# Shaping an antibody against a LytTr domain protein

Our target was a LytTr DNA-binding domain-containing protein from Flavobacteriaceae.

Target sequence: MERSYQNQKINAIQLLNSFNQPNDYVAVSSLDKIELIPTAEIIYCQAEGRYTTFFLLNGNKIISSKNLGEYNTILDPNYFFRIHHSFIINLRHIVKISKKEGYFCEFPNGALLAVAKRRQEDFNKFIKLKE

Starting antibody Fv, numbered sequentially along each chain: VH: QVQLQQSGAELVRPGTSVKVSCKASGYNFSLGFMQWIKQRPGQGLEWIGVINLYNDKTDYNANFKGKATLTADKSSSIVYMQLSSLTSDDSAVYFCAREIPEVLSGLDYWGQGTTLTVSS VL: DVVMTQTPLSLPVSLGDQASISCSSSQSSPADQLRLYLHWYLQKPGQSPKLLIYKLSKRASGVPDRFSGSGSGTYFTLKISRVEAEDLGVYFCSQDFYRPYTFGGGTKLEIK

A model of the two together, with the target as the first chain:
């Protein structure tokens, strides 16, 4: 029978190794603090000038001092896609894709966000991998 | 023709609980946010909290944590607010209000209000 | 909490006058973003509040163009160019940028 101490050590190492896809959290920098946001809670990000606003599932909004383009390189590309110069969306939270009068993604908060024409072909490829 | 129809006035004793309903019609109730607002007579408006209609996630003003509980029955398009451990300070008019879906800010439709009187 | 302070508390006017109501916030925001989450409501006697202006300056559906909103930083203004009898009631500003969301204390517009 292995000692409890050795089993605890092995379990801790296994837990650390089983963490954690990169980008489980995103660090959001504001003026004088950094917030760690679980990426699963992010519905989408919006450019607001040089700043980025994160819209969360509970309706809260968190503002980053980084621009949207910086987050395009930080957020996990398996789940986040820049559909527009002003928007990066989280695929996890698309409720419906509508093509009636344009190309739009609908989200749990009621947002209806346009996929820019230049992005539509790449977005189609992106969502096709999820069918 | 969005409408938010609230349940009627309540007269209750201190220490009890009450459940106020807000029935939505005229729009897609499965998405977006519903907020609740308190107004005491001759006083301003106070935000109670919000519920996400898609996943039932909530957030509350700290003044109402433990006091108010928001739930939704999406099959009937009703949001509920339960107020517990009632005191005379809870006597007020309570409104449900919809966040503007495409704007995600501002409250474009309000219920008619539910008057709660907690007799002392 | 962000405190929204309205002035004046009461505004007696004659029909046809211009009216101006101020709202100030106790905090500012990065990139002046608070103004994008600033709204104005009118509550007529015995009624629920009704949205007038959202996102600083956008008129809600059915709101006449005599209503306008403006401001930046921590200071915001609602103007009514020519007051009509239907404009009577209590005006509230609000912000829904920082939680908890907060409302101004109200300004009662009344006819002399």
């Amino acid at each position: 029978m292995e000692r409890s101490y050795q089993n605890q050590k092995i379990n801790a190492i296994q837990l650390l190794n089983s963490f954690n896809q990169p980008n489980d959290y995103v660090a959001v920098s504001s003026l004088d603090k950094i917030e760690l946001i679980p990426t699963a809670e992010i519905i989408y990000c919006q450019a607001e000038g040089r700043y980025t606003t994160f819209f969360l599932l509970n309706g809260n909004k968190i503002i980053s001092s980084k621009n949207l383009g910086e987050y395009n390189t930080i957020l996990d590309p398996n789940y986040f896609f820049r559909i527009h110069h002003s928007f990066i969306i989280n695929l996890r939270h698309i409720v419906k894709i509508s093509k009636k009068e344009g190309y739009f993604c609908e989200f749990p908060n009621g947002a209806l966000l346009a996929v820019a024409k230049r992005r539509q072909e790449d977005f189609n490829k992106f969502i096709k991998l999820k069918e | 023709q969005v409408q938010l129809q609230q349940s009627g006035a309540e007269l209750v004793r201190p220490g009890t609980s009450v459940k106020v309903s807000c029935k939505a019609s005229g729009y897609n109730f499965s998405l977006g946010f519903m907020q609740w607002i308190k107004q005491r007579p001759g006083q301003g408006l106070e935000w109670i909290g919000v519920i996400n209609l898609y996943n039932d996630k909530t957030d509350y003003n700290a003044n109402f944590k433990g006091k108010a509980t928001l739930t939704a029955d999406k099959s009937s398009s009703i949001v509920y607010m339960q107020l517990s451990s009632l005191t005379s300070d809870d006597s007020a008019v309570y409104f449900c209000a919809r966040e503007i879906p495409e704007v995600l800010s501002g409250l474009d439709y309000w219920g008619q209000g539910t008057t709660l009187t907690v007799s002392s | 909490d962000v405190v929204m302070t309205q002035t004046p508390l009461s505004l007696p006017v004659s029909l046809g006058d211009q009216a101006s109501i101020s709202c100030s916030s106790s905090q500012s925001s990065p990139a002046d973003q608070l103004r994008l989450y600033l709204h104005w409501y009118l509550q007529k006697p015995g009624q629920s509040p009704k949205l007038l202006i959202y996102k600083l300056s956008k008129r809600a559906s059915g709101v006449p163009d005599r209503f306008s909103g403006s401001g930046s930083g921590t200071y915001f203004t609602l103007k009514i160019s020519r007051v009509e009898a239907e404009d009577l009631g209590v005006y509230f500003c609000s912000q829904d940028f920082y939680r908890p969301y907060t409302f101004g204390g109200g300004t009662k517009l009344e006819i002399k």

Every structure and effect on binding here came from computational prediction, not from laboratory measurement.

## Design 1

Heavy-chain N52L + light-chain D32E + Q33K was predicted to favor binding to the target. Heavy-chain Asn52 had hydrogen-bonded to the backbone of target Leu57; leucine instead packed against target Leu57 and Pro108, both nonpolar partners.

Light-chain Gln33 had touched target Glu48 and hydrogen-bonded to Thr53. Lysine formed a salt bridge and a backbone hydrogen bond with Glu48, and lay against target Tyr51 and Ile63. Light-chain Glu32 merely grazed Tyr51. Better packing and charge pairing may both have contributed, and the three edits became the baseline.

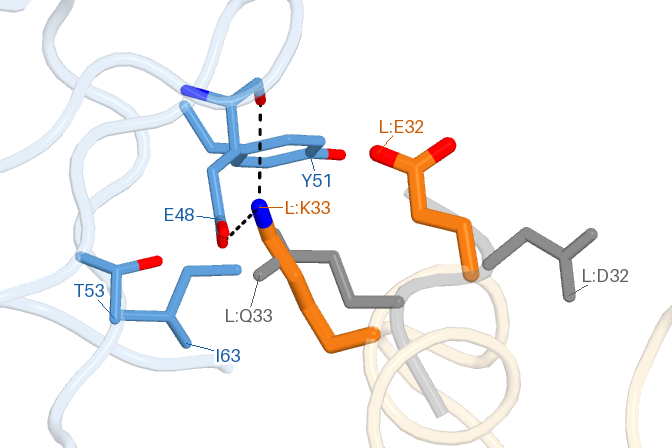
Light-chain Q33K + D32E, with old side chains in gray, new ones in orange, and target Glu48, Tyr51, Thr53 and Ile63 in blue. Each close-up shows one of several predicted models, with close polar atoms joined by dashes; only those that persist from model to model count as bonds in the text.

## Design 2

For this binder, heavy-chain Y54F + D59Q was predicted to hinder binding severely. Heavy-chain Tyr54 had rested on target Val95 and Pro108, and heavy-chain Asp59 on target Asn58. One edit removed a hydroxyl and the other a charge, but the variant could not be placed reliably, so we cannot say what happened to those contacts. The baseline stayed.

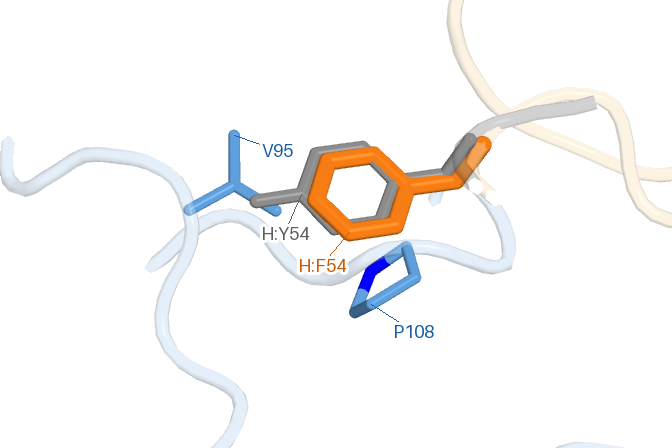
Heavy-chain Y54F with target Val95 and Pro108.

## Design 3

As far as predicted binding went, heavy-chain L52S + Y54N + N55F was detrimental. Ser52 kept only a faint touch on target Leu57 and lost Pro108, while Asn54 kept Pro108 but lost target Val95. The new Phe55 did pack against Leu57 and Pro108, yet apparently could not make up for two smaller, more polar neighbors. We kept the baseline.

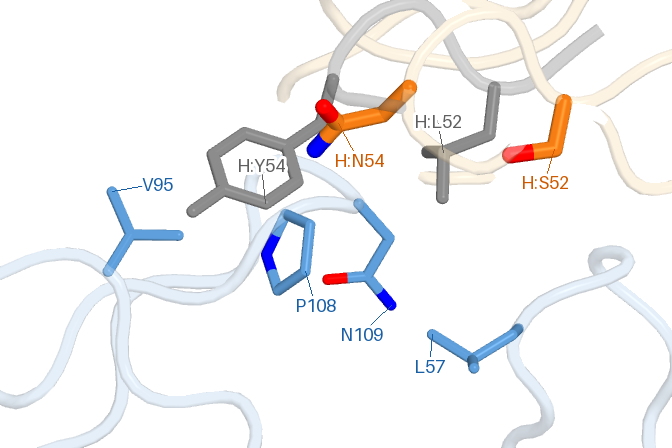
Heavy-chain Y54N + L52S with target Leu57, Val95, Pro108 and Asn109.

## Design 4

The likely effect of heavy-chain K57E + light-chain P30R + Y37W was weaker predicted binding. Heavy-chain Lys57 had formed a salt bridge with target Glu41 and leaned on Leu57 and Asn58. Glutamate kept only Asn58, and reversing the charge near an acidic partner was plausibly costly.

Light-chain Arg30 lost proline's contact with target Ile63. Light-chain Trp37 added target Phe55 to its existing partner Lys61, but light-chain Tyr101 lost its hydrogen bond to the backbone of target Gly59. None of these edits was kept.

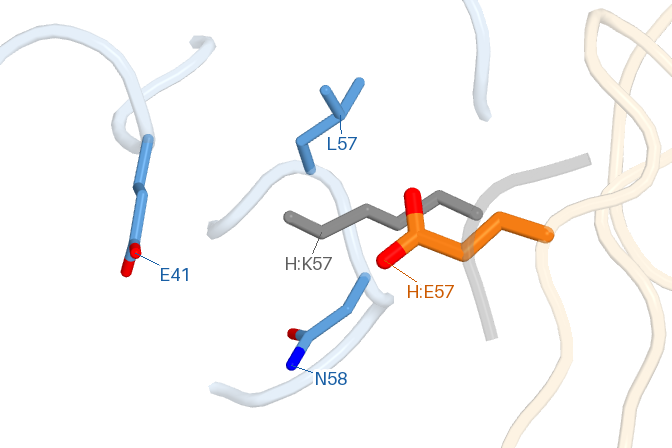
Heavy-chain K57E with target Glu41, Leu57 and Asn58.

## Design 5

The heavy-chain F33H + light-chain S29Y + R99T variant probably bound much worse, according to the prediction. In the baseline, heavy-chain Phe33 covered target Asn58, Gly59 and Asn109, and light-chain Ser29 touched target Leu31. Light-chain Arg99 hydrogen-bonded to the backbone of target Asn58 and Gly59, which short threonine would struggle to reach. With no dependable structure for the variant, that explanation remained a guess, and the baseline stood.

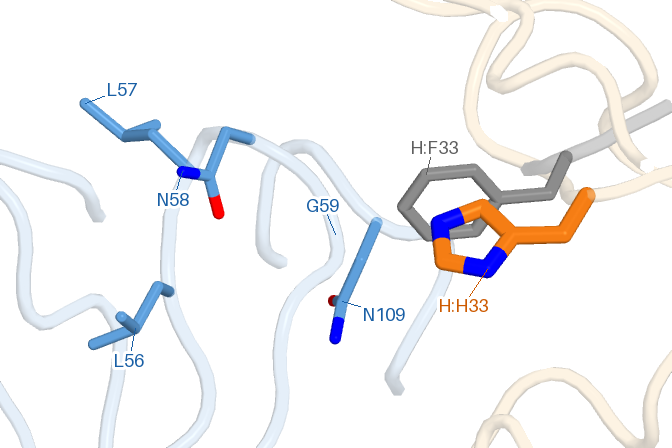
Heavy-chain F33H with target Leu56, Leu57, Asn58, Gly59 and Asn109.

## Design 6

Heavy-chain Y54K + light-chain S29G had a roughly neutral influence on predicted binding. Heavy-chain Lys54 still lay against target Pro108, though no longer Val95. Light-chain Gly29 gave up target Leu31, and light-chain Pro30 lost target Ile63. Notice that all these contacts could go at little apparent cost, so an aromatic ring at heavy-chain 54 was not indispensable. With no gain, the baseline was unchanged.

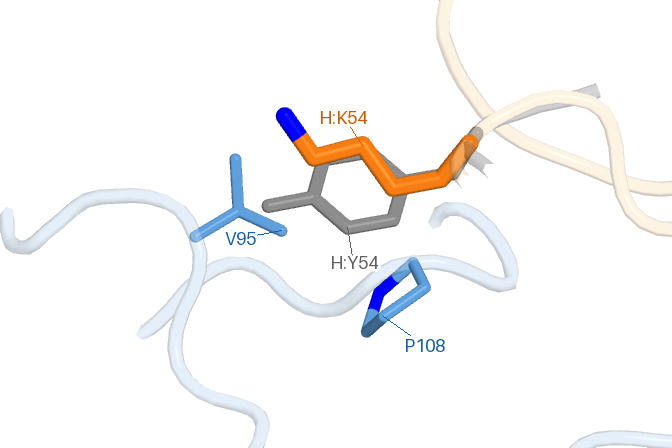
Heavy-chain Y54K with target Val95 and Pro108.

## Design 7

For this binder, heavy-chain Y54R + L104K + light-chain L36I was predicted to hinder binding badly. Heavy-chain Leu104 had packed against target Asn109, Gly110 and Ala111, while light-chain Leu36 only brushed target Glu48. No trustworthy bound arrangement emerged. Since heavy-chain 54 had just tolerated a positive charge, one suspect is Lys104, which may have placed a charge against an uncharged patch. We stayed with the baseline.

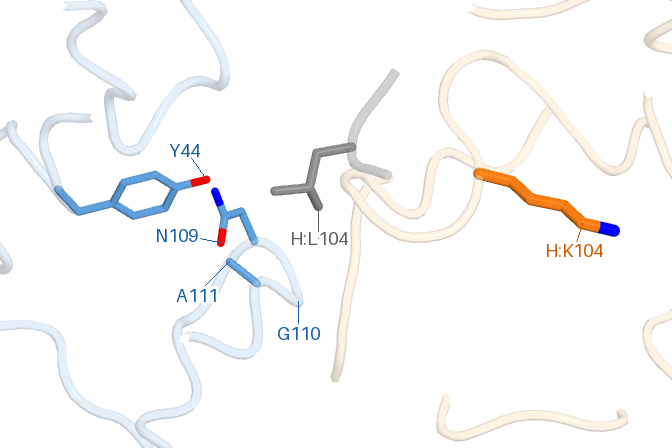
Heavy-chain L104K laid onto the baseline's pose, with target Tyr44, Asn109, Gly110 and Ala111.

## Design 8

As far as predicted binding went, heavy-chain L31Q + L104G was detrimental. Heavy-chain Leu31 had sat against target Val95, Glu106 and Pro108; glutamine only skimmed that surface. Heavy-chain Gly104, having no side chain, lost the patch from target Asn109 to Ala111 and just grazed Lys61. The salt bridge from light-chain Lys33 to target Glu48 also disappeared. Lost hydrophobic packing seems a reasonable explanation, and both leucines stayed in the baseline.

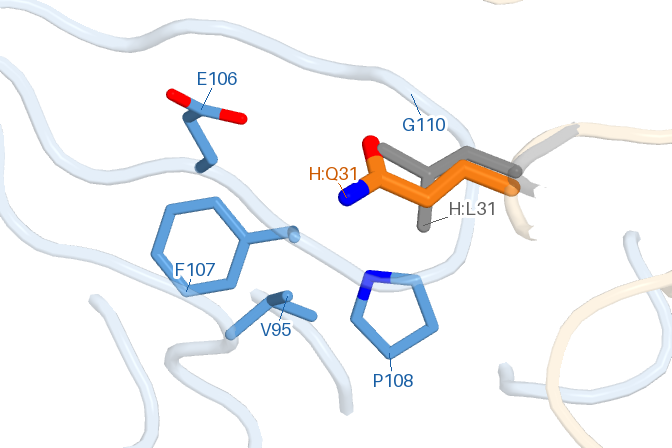
Heavy-chain L31Q with target Val95, Glu106, Phe107, Pro108 and Gly110.

## Design 9

The likely effect of heavy-chain T58V + light-chain Y37M + D96E was weaker predicted binding. Heavy-chain 58 barely met target Asn58 before or after, and light-chain Met37 still packed against target Lys61. But light-chain Asp96 had made a backbone hydrogen bond with Lys61, and the longer glutamate hardly touched it. Light-chain Tyr101 again lost its bond to target Gly59. Keeping the charge had not preserved the local geometry, which may explain the decline. The baseline held.

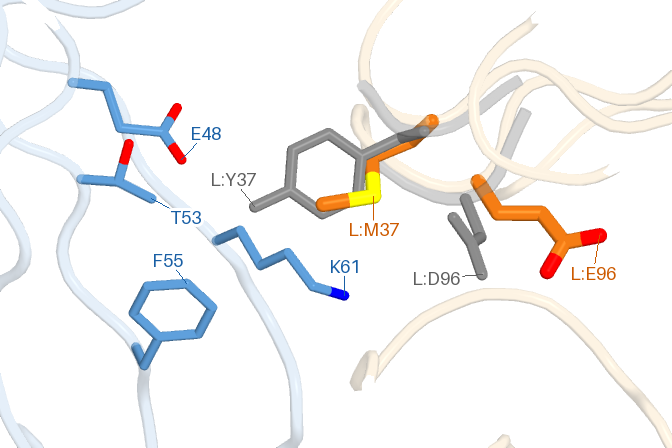
Light-chain Y37M + D96E with target Glu48, Thr53, Phe55 and Lys61.

## Design 10

The heavy-chain L104M + light-chain F97L variant probably bound better, by prediction. Heavy-chain Met104 kept target Asn109, traded Gly110 and Ala111 for Phe55 and Gly59, and made a backbone hydrogen bond with Lys61. Nearby, heavy-chain Glu102 picked up Ala111 and a backbone hydrogen bond with target Tyr44, and heavy-chain Leu31 reached Gly110.

Light-chain Leu97 kept target Ile63 but lost phenylalanine's contacts with Thr53 and Lys61, and light-chain Lys33 lost its salt bridge. Flexible, nonpolar methionine may have let the heavy-chain loop settle more favorably, though neither edit was tried alone. Both entered the baseline.

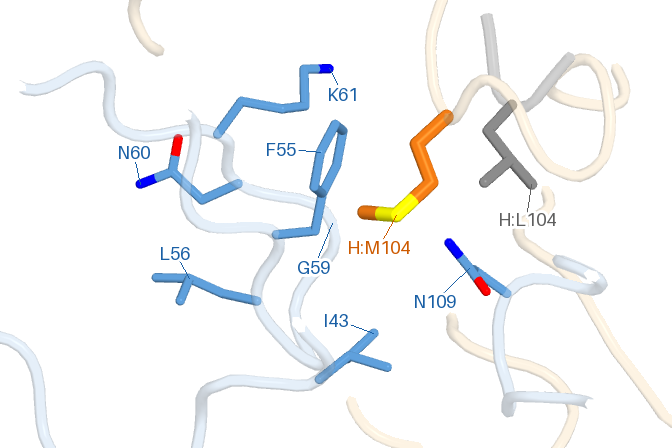
Heavy-chain L104M with target Ile43, Phe55, Leu56, Gly59, Asn60, Lys61 and Asn109.

## Design 11

Heavy-chain V103T + S105A + L107F had an essentially neutral influence on predicted binding. Position 103 brushed target Phe55 either way, and the other two never held a steady contact. Heavy-chain Glu99 and light-chain Asp96 gained salt bridges with target Lys61, but these brought no clear benefit, and the edits were not carried forward.

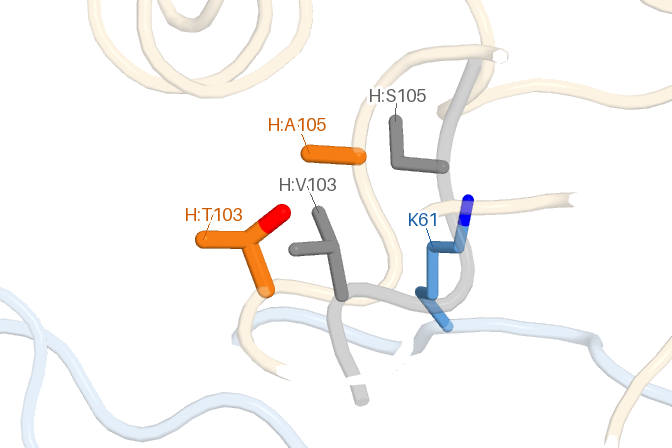
Heavy-chain V103T + S105A with target Lys61.

## Design 12

For this binder, heavy-chain F33H + K57N was predicted to hinder binding. Heavy-chain His33 kept target Asn109 but lost Leu57, Asn58 and Gly59. Heavy-chain Asn57 lost steady contact altogether, including the salt bridge to target Glu41. Heavy-chain Leu52 also shifted from target Leu57 and Pro108 to Asn58. This was the second decline after replacing heavy-chain Lys57, suggesting that its length and charge were useful. The baseline remained.

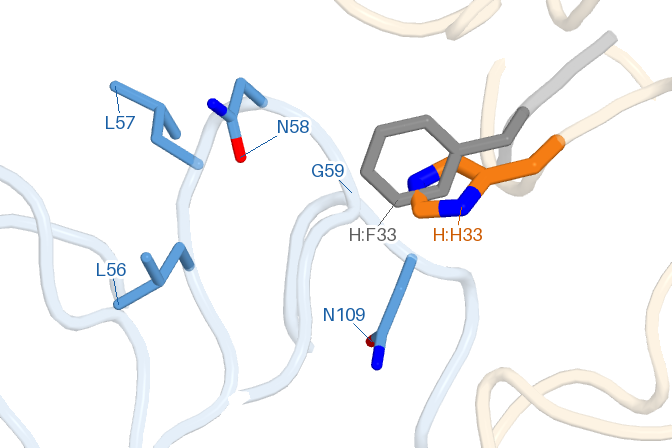
Heavy-chain F33H with target Leu56, Leu57, Asn58, Gly59 and Asn109.

## Design 13

As far as predicted binding went, heavy-chain F33H + light-chain K33I + R99T was strongly detrimental. Here heavy-chain His33 hydrogen-bonded to the backbone of target Leu57 and Gly59. Light-chain Ile33 still packed against target Tyr51 and Ile63, but could not keep lysine's hydrogen bond to the Ile63 backbone.

Light-chain Thr99 lost arginine's bonds to target Asn58 and Gly59 and scarcely reached Asn60, while heavy-chain Glu102 lost target Tyr44 and Ala111. As in design 5, removing that long hydrogen-bond donor accompanied a large decline. We retained the baseline.

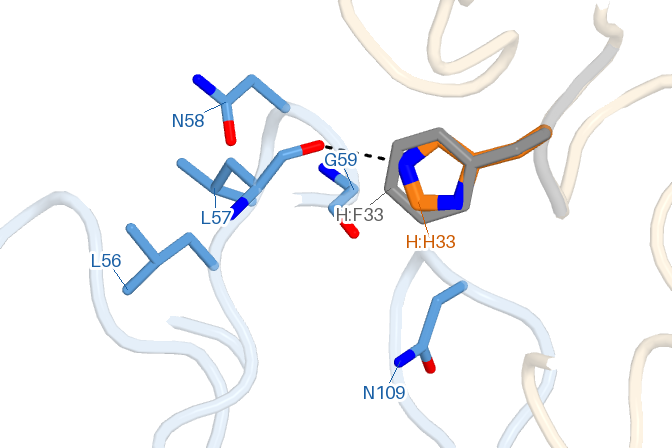
Heavy-chain F33H with target Leu56, Leu57, Asn58, Gly59 and Asn109.

## Design 14

The likely effect of heavy-chain F33H + D108G + light-chain P30L was stronger predicted binding. Heavy-chain His33 only grazed target Gly59 and Asn109, and neither of the other positions made steady contact before or after. Elsewhere, heavy-chain Met104 gained target Ala111 and light-chain Leu36 gained Tyr51, while heavy-chain Leu52 exchanged target Leu57 and Pro108 for Asn58.

The edited residues' own contacts did not explain the gain; altered loop shape is one possibility. We did learn that F33H need not be harmful, which shifts suspicion toward its earlier companions. All three edits were kept.

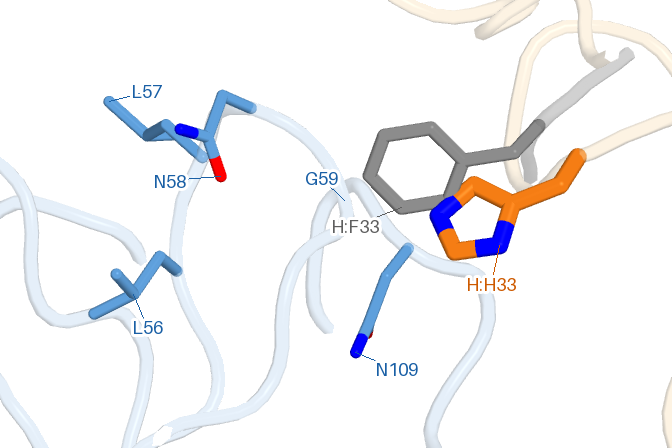
Heavy-chain F33H with target Leu56, Leu57, Asn58, Gly59 and Asn109.

## What the predictions favor

Design 14 was the best overall, predicted to bind far better than the start, with a confidently modelled interface. It carried heavy-chain F33H + N52L + L104M + D108G and light-chain P30L + D32E + Q33K + F97L.

Final sequence: VH: QVQLQQSGAELVRPGTSVKVSCKASGYNFSLGHMQWIKQRPGQGLEWIGVILLYNDKTDYNANFKGKATLTADKSSSIVYMQLSSLTSDDSAVYFCAREIPEVMSGLGYWGQGTTLTVSS VL: DVVMTQTPLSLPVSLGDQASISCSSSQSSLAEKLRLYLHWYLQKPGQSPKLLIYKLSKRASGVPDRFSGSGSGTYFTLKISRVEAEDLGVYFCSQDLYRPYTFGGGTKLEIK

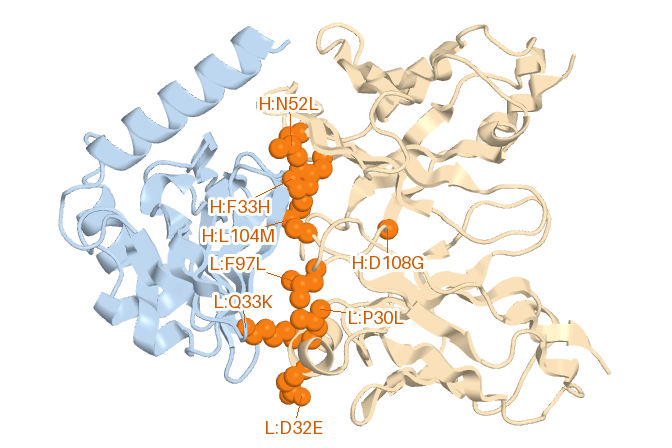
The final complex, with the target in pale blue, the binder in pale orange and side chains that differ from the start as orange spheres.

So what does this target want? Edits always came in groups, so these preferences are inferences. On the heavy chain, the predictions favor nonpolar packing: Leu31 against target Val95 and Pro108, Leu52 beside target Asn58, and Met104 against target Phe55, Asn109 and Ala111. Heavy-chain Gly32 paired its backbone with target Pro108, and Tyr54 packed there too, though lysine was tolerated in its place.

On the light chain, they favor Leu36, Tyr37 and Leu97 around target Ile63, with Lys33 bonding to its backbone. Polar partners completed the fit: light-chain Asp96 for target Lys61, light-chain Lys55 for target Glu48, and light-chain Arg99 for target Gly59 and Asn60.

The predictions argue against shortening light-chain Arg99, lengthening light-chain Asp96, or replacing light-chain Tyr37 or heavy-chain Lys57, although that lysine was not among the final design's main contacts. They also discourage polar side chains at heavy-chain 31 and 52, and lysine or glycine at heavy-chain 104.